# Side-chain recognition between a nanobody and a PadR family regulator

The target was a bacterial DNA-binding transcriptional regulator of the PadR family. Its site for the nanobody combined two helical segments with neighbouring strands and loops.

Target sequence: MDGLGRFAEPSVLILTSLAGGPKHGYALIKDIEGLAGTVVGPGTLYAALSRLQKSRLIEALPEEERRRPYQITPTGVQALRTYLEQARQVSTVGLKRLTAFA

Starting nanobody: QLQLVESGGGLVQAGGSLRLSCTASGSSHYMGWFRQGPGKEREFVASINTGTGGKQYADSVKGRFTISRDNAKNTLYLQMNSLKSEDTAVYYCAALYWPRGGRVIIHWGKGTRVTVSS

Co-folded model of the target and the binder:
């Protein structure tokens, strides 16, 4: 993503990863790297997790063996769906404008 | 396949109360209630995390509605007090789960109608 900054905001990547099931922070970092090729540092990850918790888009689960899993909530699923549908619309229009024409 | 069966809807006067029930045929990670008024989009009402018991409410219903679950009966309840005309909607039970890793499923009941008259 040279010149355009990073692909997708960390919150969107976290929600996308958690749509696949609950995960703790280490598993989230690995999944996001595989999903989008984006390396998210722990500080950036936990700042985004805090914001998502405050907005009730995710929930922290009880700690297990010194690891705190997170889970997407129903409101998080709705928020992610809305975002992804809008992103798909923009992508469709953008690609059409790049290929349309003579 | 998970089945959700709602009941308890009806006609009630403003200020009154109703209790909705939803019986599920299987397990889920969250259960909750959504509602849809005529010509409106479906909106979140309340949810409960089936593992932790943690609850969430839409701001519009906080203090008036209480969500609860009977684990033995696999039944979700919504106690609705101090009902307003704005609460008129079809109420849908919803369950959120991952049948196999990699994808989340929201399963919906058929809905139960609540009408609040003034």

Numbering runs sequentially along each chain, without an antibody scheme. On the target, A19 and G20 ended one helix, P74, T75, V77 and Q78 lay on another, E59, Q71 and I72 occupied strands, and R56 sat in a loop. All structures and binding effects described here were computed, not measured. Each trial altered the working design, the best variant up to that point, and was compared with it.

## Around the target's E59 and P74

Trial 1 made the substitution G54T at a binder glycine with no steady target contact. Predicted affinity rose, and T54 entered the working design. The threonine packed against the target's E59 and hydrogen-bonded to it, while binder D59 gained a salt bridge to target R56. Giving the carboxylate another donor probably helped.

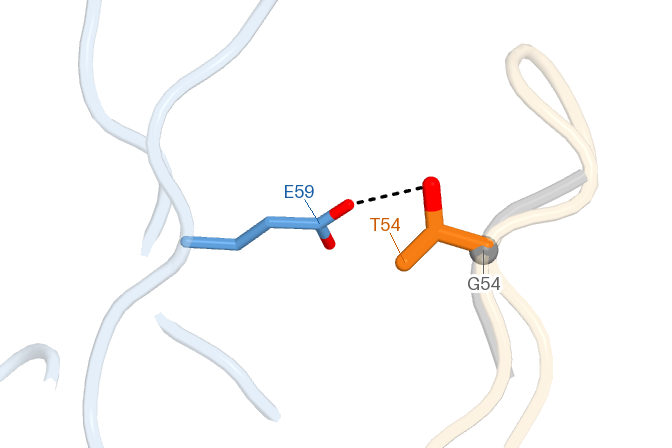
G54T beside target E59, with the old side chain gray, the new one orange and target residues blue. Here and below, any dashes link polar atoms that lie close in one sampled model; a bond that most other predictions lack is treated as absent in the text.

In trial 2, L96I changed a leucine that rested on the target's P74 and V77. Predicted binding was greatly reduced, and no reliable bound arrangement emerged. Isoleucine is equally large but branches nearer the backbone, so this hydrophobic patch may have been selective for shape.

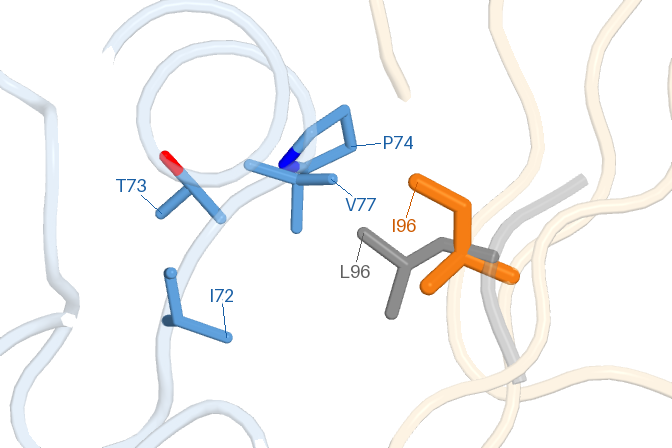
L96I with target I72, T73, P74 and V77.

## The helix end and the strand beside it

Trial 3 introduced R103W where the binder's arginine only grazed target A19 and G20. Predicted affinity fell sharply, and the nanobody could not be placed with confidence. The arginine's faint contacts did not explain this, although a bulky indole might have disturbed the binder's loop.

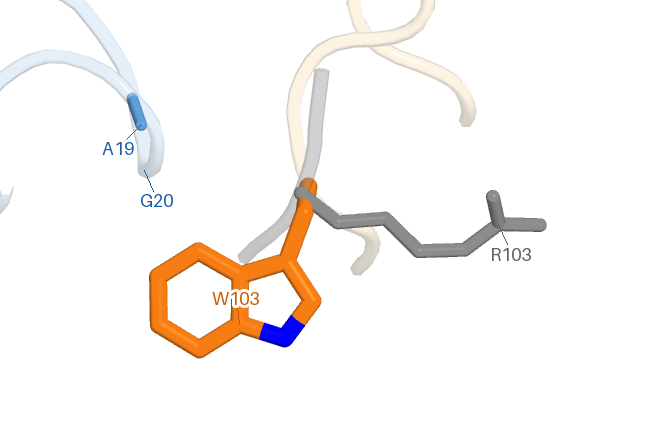
R103W near target A19 and G20.

Y30F, in trial 4, altered a tyrosine that hydrogen-bonded to target E59 and lay against Q71, T73 and P74. The result was a large fall in predicted affinity, with no dependable model of the complex. Since phenylalanine retains the ring, the missing hydroxyl was the likely cause.

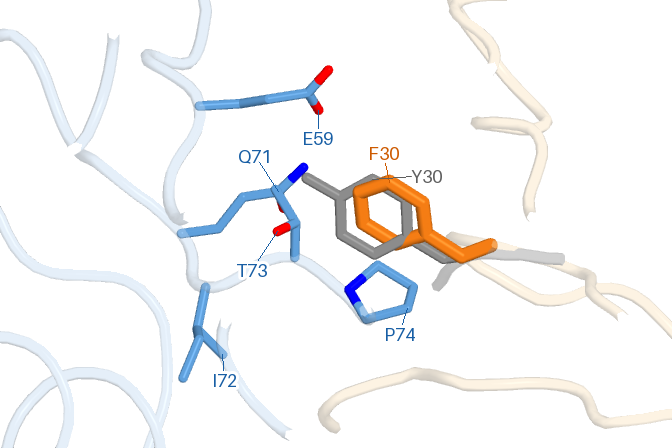
Y30F among target E59, Q71, T73 and P74.

Trial 5 tested W98N. The binder's tryptophan hydrogen-bonded to the backbone of target A19 and covered A19, G20, G21, Q71 and I72. Predicted binding was much reduced, leaving the binding geometry uncertain. Asparagine can donate a hydrogen bond, but was probably too small to span this surface.

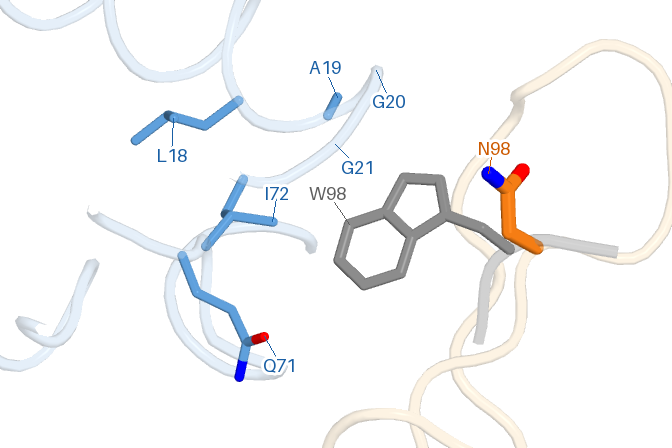
W98N facing target A19, G20, G21, Q71 and I72.

Trial 6 combined Y30N, at the tyrosine bonded to target E59, with Q56Y, at a glutamine lying against target R56. Predicted affinity dropped steeply, and no new contacts could be trusted. Asparagine lacks tyrosine's reach and ring, but either substitution could have been responsible.

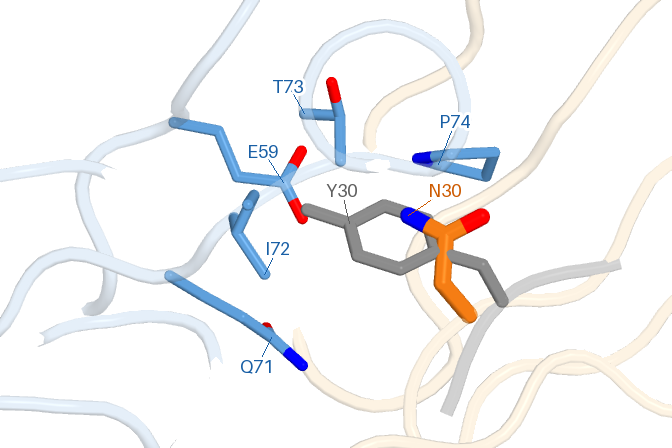
Y30N with target E59, Q71, T73 and P74.

In trial 7, W98R replaced the indole that bridged the target's helix end and strand. Predicted binding was severely reduced, without a credible docking position. Arginine offers length and donors, but its flexible, charged chain presumably could not reproduce the packing of a rigid aromatic face.

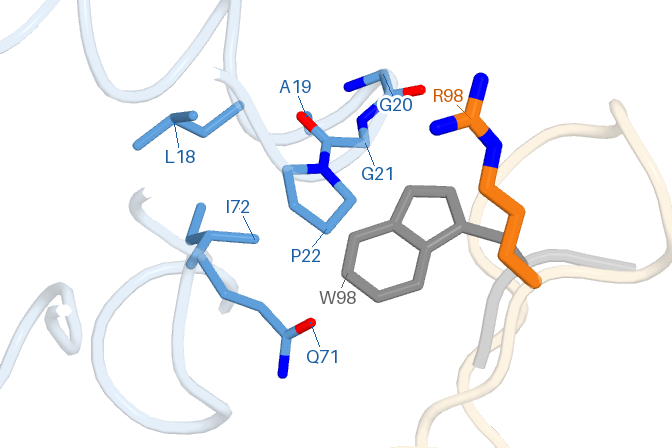
W98R laid onto the earlier design's pose, near target A19, G20, Q71 and I72.

## The V77 patch and the adjoining helix end

Trial 8 paired L96Y with I106F. Both original binder residues touched target V77, and the leucine also met P74. Predicted affinity fell far below that of the working design, and the complex was poorly defined. Aromatic rings may have crowded the patch, though their separate effects were unknown.

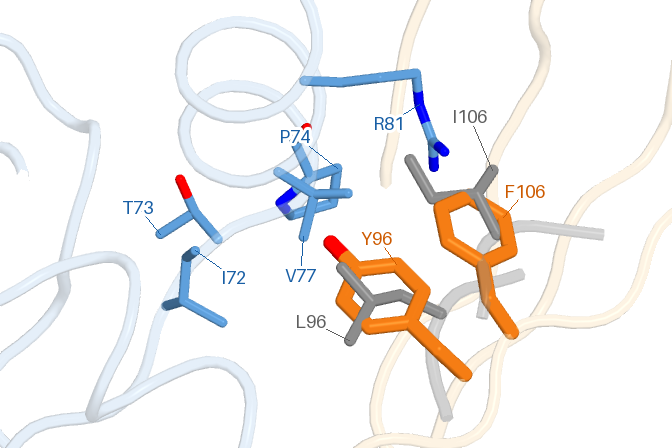
L96Y and I106F beside target I72, P74, V77 and R81.

Trial 9 made R103N, at the arginine that brushed target A19 and G20. Predicted binding was improved, and N103 was carried forward with T54. The asparagine itself made equally little contact. Elsewhere, binder Y30 gained a hydrogen bond to target Q71, binder R42 a backbone hydrogen bond to target Q78, and binder Q56 one to the backbone of target R56. That target arginine lost both its salt bridge with binder D59 and its proximity to the like-charged binder K62. The benefit therefore seemed indirect, perhaps a small reseating of the nanobody.

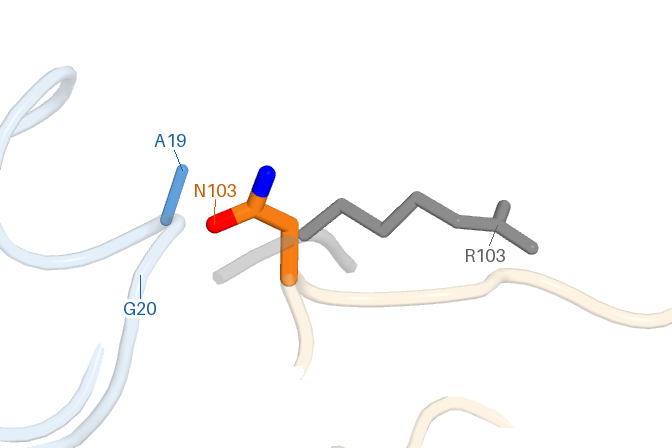
R103N next to target A19 and G20.

W98H, in trial 10, exchanged the tryptophan that stretched from target A19 to I72. Predicted affinity fell. Histidine still packed against target Q71 and I72 and hydrogen-bonded to the I72 backbone, but lost the helix end. Binder T54 also parted from target E59, and binder Q56 lost its bond to the target backbone. A smaller aromatic ring apparently did only part of the indole's work.

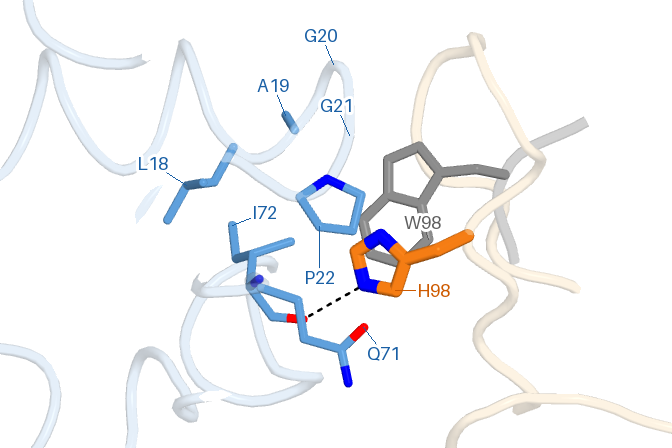
W98H with target A19, G20, G21, Q71 and I72.

## The polar face at R56, E59 and Q71

Trial 11 introduced K55L at a binder lysine that scarcely reached target R56. Predicted binding was essentially unchanged, and the working design kept K55. Leucine found no steady partner, binder K62 came near target R56 again, and binder W98 lost its packing on target G20. The side chain at position 55 appeared to contribute little.

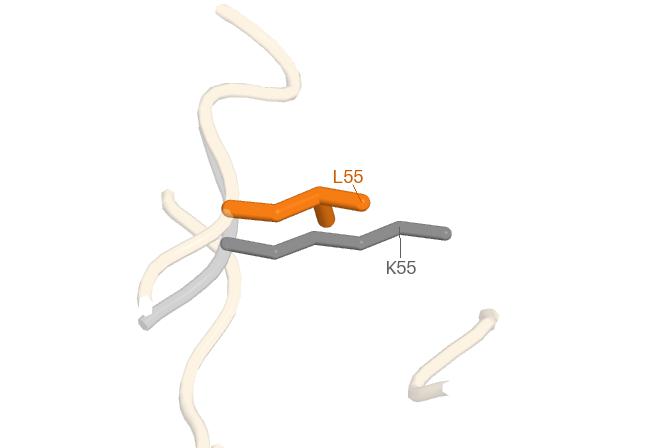
K55L, with no target residue close enough to be drawn.

Trial 12 joined Y30F to I106A. The tyrosine now hydrogen-bonded to both E59 and Q71 of the target, while the isoleucine touched V77. Predicted affinity fell heavily, with no convincing bound structure. Y30F alone had done comparable damage earlier, so the cost of the alanine could not be judged.

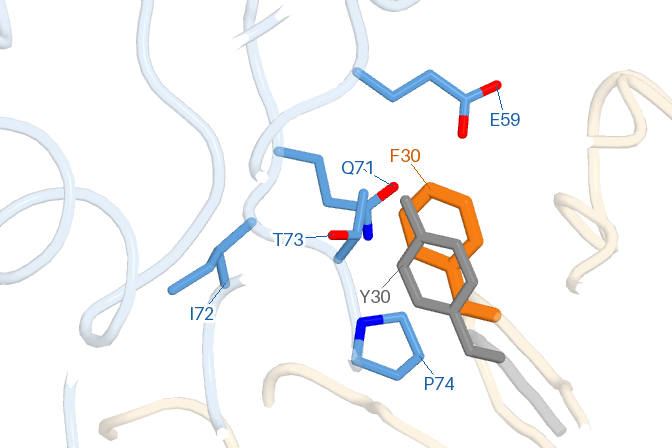
Y30F beside target E59, Q71, T73 and P74.

In trial 13, H29N changed a histidine that skimmed target Q71, and N49S an asparagine hydrogen-bonded to target E59. Predicted affinity rose, and both joined the working design. Binder N29 formed a hydrogen bond to Q71, and S49 preserved the one to E59. Packing against that glutamate passed from binder T54 to T52, binder W98 reached target P22, and binder Q56 lost its bond to the target backbone. Smaller polar residues may have fitted the strands more closely, but neither substitution could be credited alone.

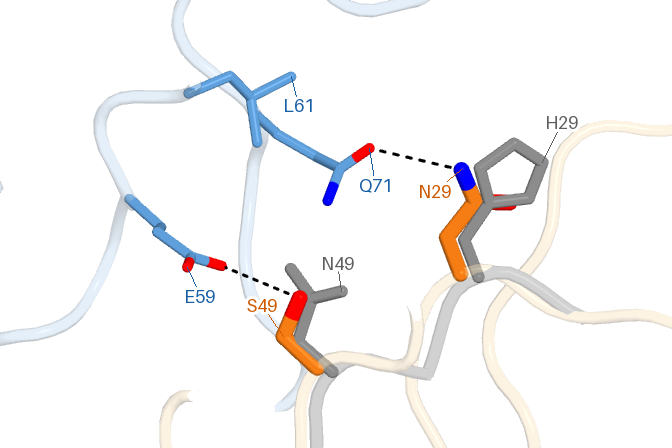
N49S and H29N with target E59, L61 and Q71.

Trial 14 applied Y30K to the tyrosine that bonded to target E59 and Q71 and rested on T73 and P74. Predicted binding was greatly reduced, and the nanobody's placement became unreliable. Although lysine could in principle pair with the glutamate, charge was apparently no replacement for a hydroxyl held on a well-packed ring.

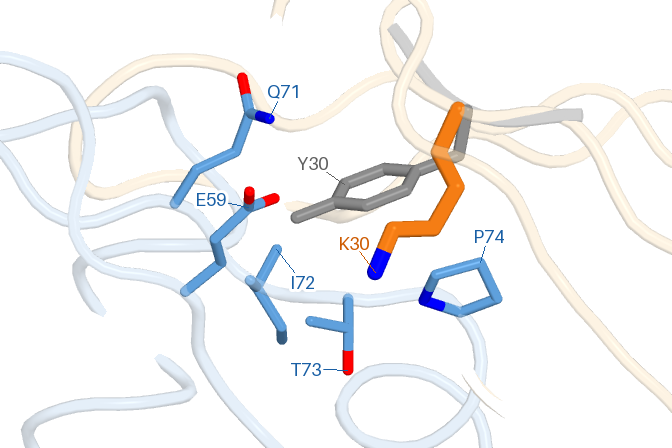
Y30K laid onto the earlier design's pose, among target E59, Q71, T73 and P74.

N29T, in trial 15, replaced the asparagine hydrogen-bonded to target Q71. Predicted affinity fell. Threonine hardly met Q71, binder S49 lost its bond to target E59, and binder W98 left target P22. The branched side chain may have displaced its neighbours.

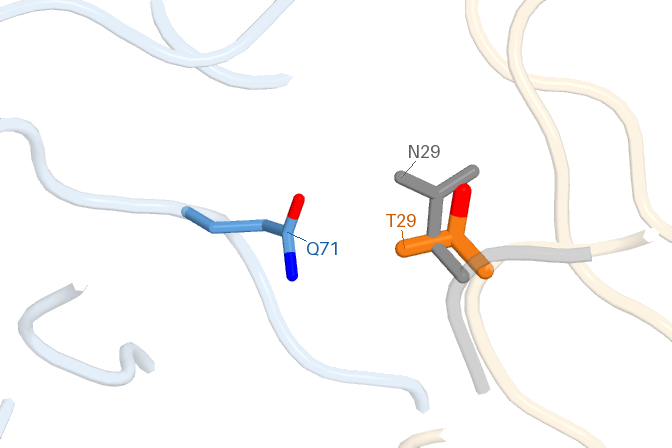
N29T beside target Q71.

Trial 16 combined Q56Y and V104L. The glutamine touched target R56 and hydrogen-bonded to T75, while the valine packed against target A19 and V77 and shared a backbone-to-backbone hydrogen bond with A19. A large fall in predicted affinity followed. The new tyrosine lay against target R56 and T73 and bonded to E59, but the leucine kept only V77. Binder Y30 gained contacts, whereas binder F34, F44 and T52 lost packing. This suggested a shifted interface whose gains did not offset its losses, with neither substitution isolated as the cause.

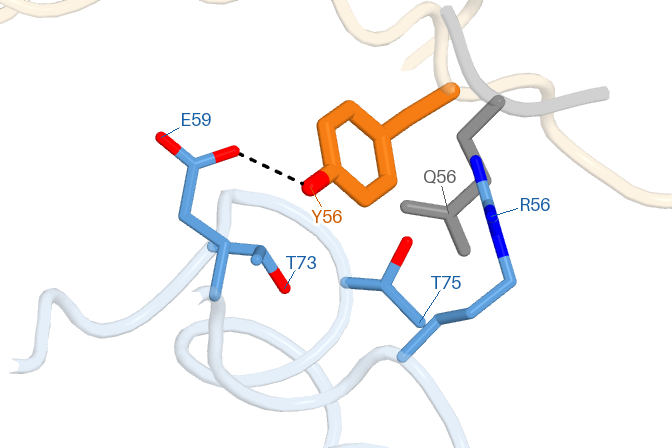
Q56Y with target R56, E59, T73 and T75.

Trial 17 tested N29S, again at the asparagine bonded to target Q71. Predicted binding was about the same, and N29 stayed. Serine made only glancing contact with Q71, so that hydrogen bond seemed dispensable. Threonine's penalty thus more plausibly reflected its shape and the accompanying losses.

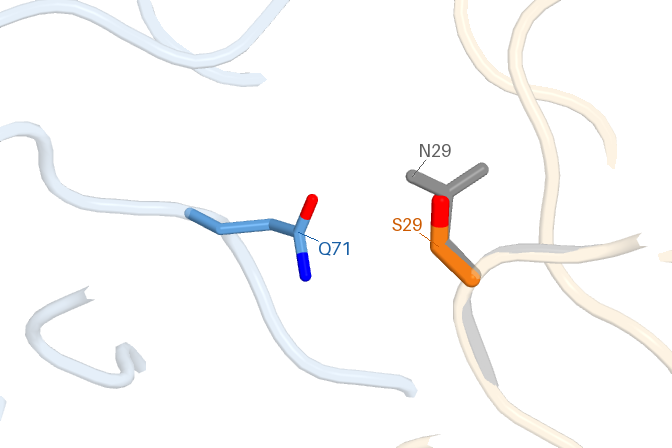
N29S beside target Q71.

In trial 18, N29E accompanied Q56Y, changing the binder's hydrogen-bond partners for target Q71 and T75, respectively. Predicted affinity fell markedly, and no trustworthy arrangement was found. A new carboxylate might have been unwelcome near target E59, but Q56Y was an equally possible cause.

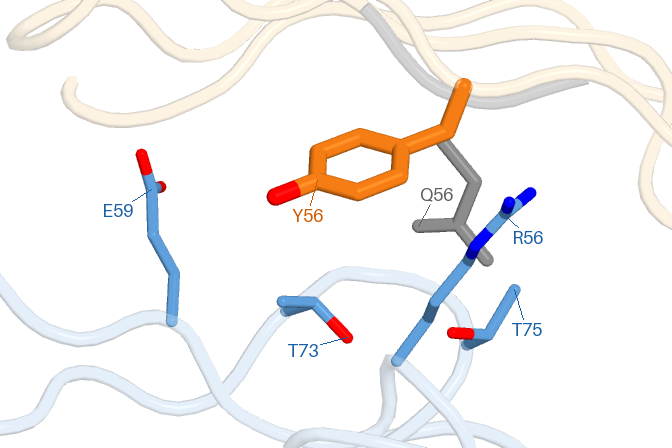
Q56Y laid onto the earlier design's pose, near target R56, E59, T73 and T75.

## The helix face at P74 and V77

Trial 19 made S47K, at a serine just reaching target P74, and I106K, at the isoleucine against target V77. Predicted binding was strongly reduced, with the bound geometry unresolved. Burying charge against a nonpolar surface was probably costly, although the two lysines were not tested separately.

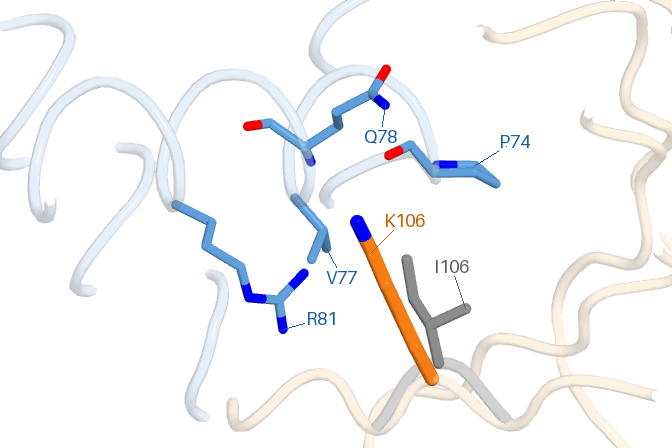
I106K laid onto the earlier design's pose, beside target P74, V77, Q78 and R81.

## The whole interface

The best design was that of trial 13, carrying H29N, N49S, G54T and R103N. Its predicted binding was greatly improved over the start, and its interface was modelled with moderate confidence.

Final nanobody: QLQLVESGGGLVQAGGSLRLSCTASGSSNYMGWFRQGPGKEREFVASISTGTGTKQYADSVKGRFTISRDNAKNTLYLQMNSLKSEDTAVYYCAALYWPRGGNVIIHWGKGTRVTVSS

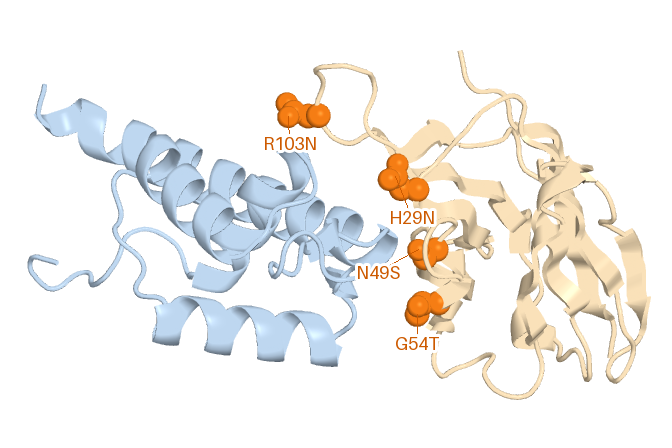
The final complex, with the target pale blue, the binder pale orange and side chains that differ from the start as orange spheres.

The predictions favored two aromatic anchors on the binder: Y30, with its hydroxyl directed toward target E59, and W98, spanning the helix end and strand. Beside them, the aliphatic binder residues L96, V104 and I106 covered target P74, V77 and A19, although only the leucine was tested alone.

Around target E59, the favored design placed small hydroxyl-bearing residues at binder positions 49, 52 and 54. Binder position 29 accepted asparagine or serine better than threonine, position 103 preferred asparagine to arginine or tryptophan, and position 55 tolerated leucine. The predictions argued against replacing either anchor or moving the branch point of L96. Less directly, through paired substitutions, they also disfavored tyrosine at binder position 56 and added bulk or charge against the target's hydrophobic helix face.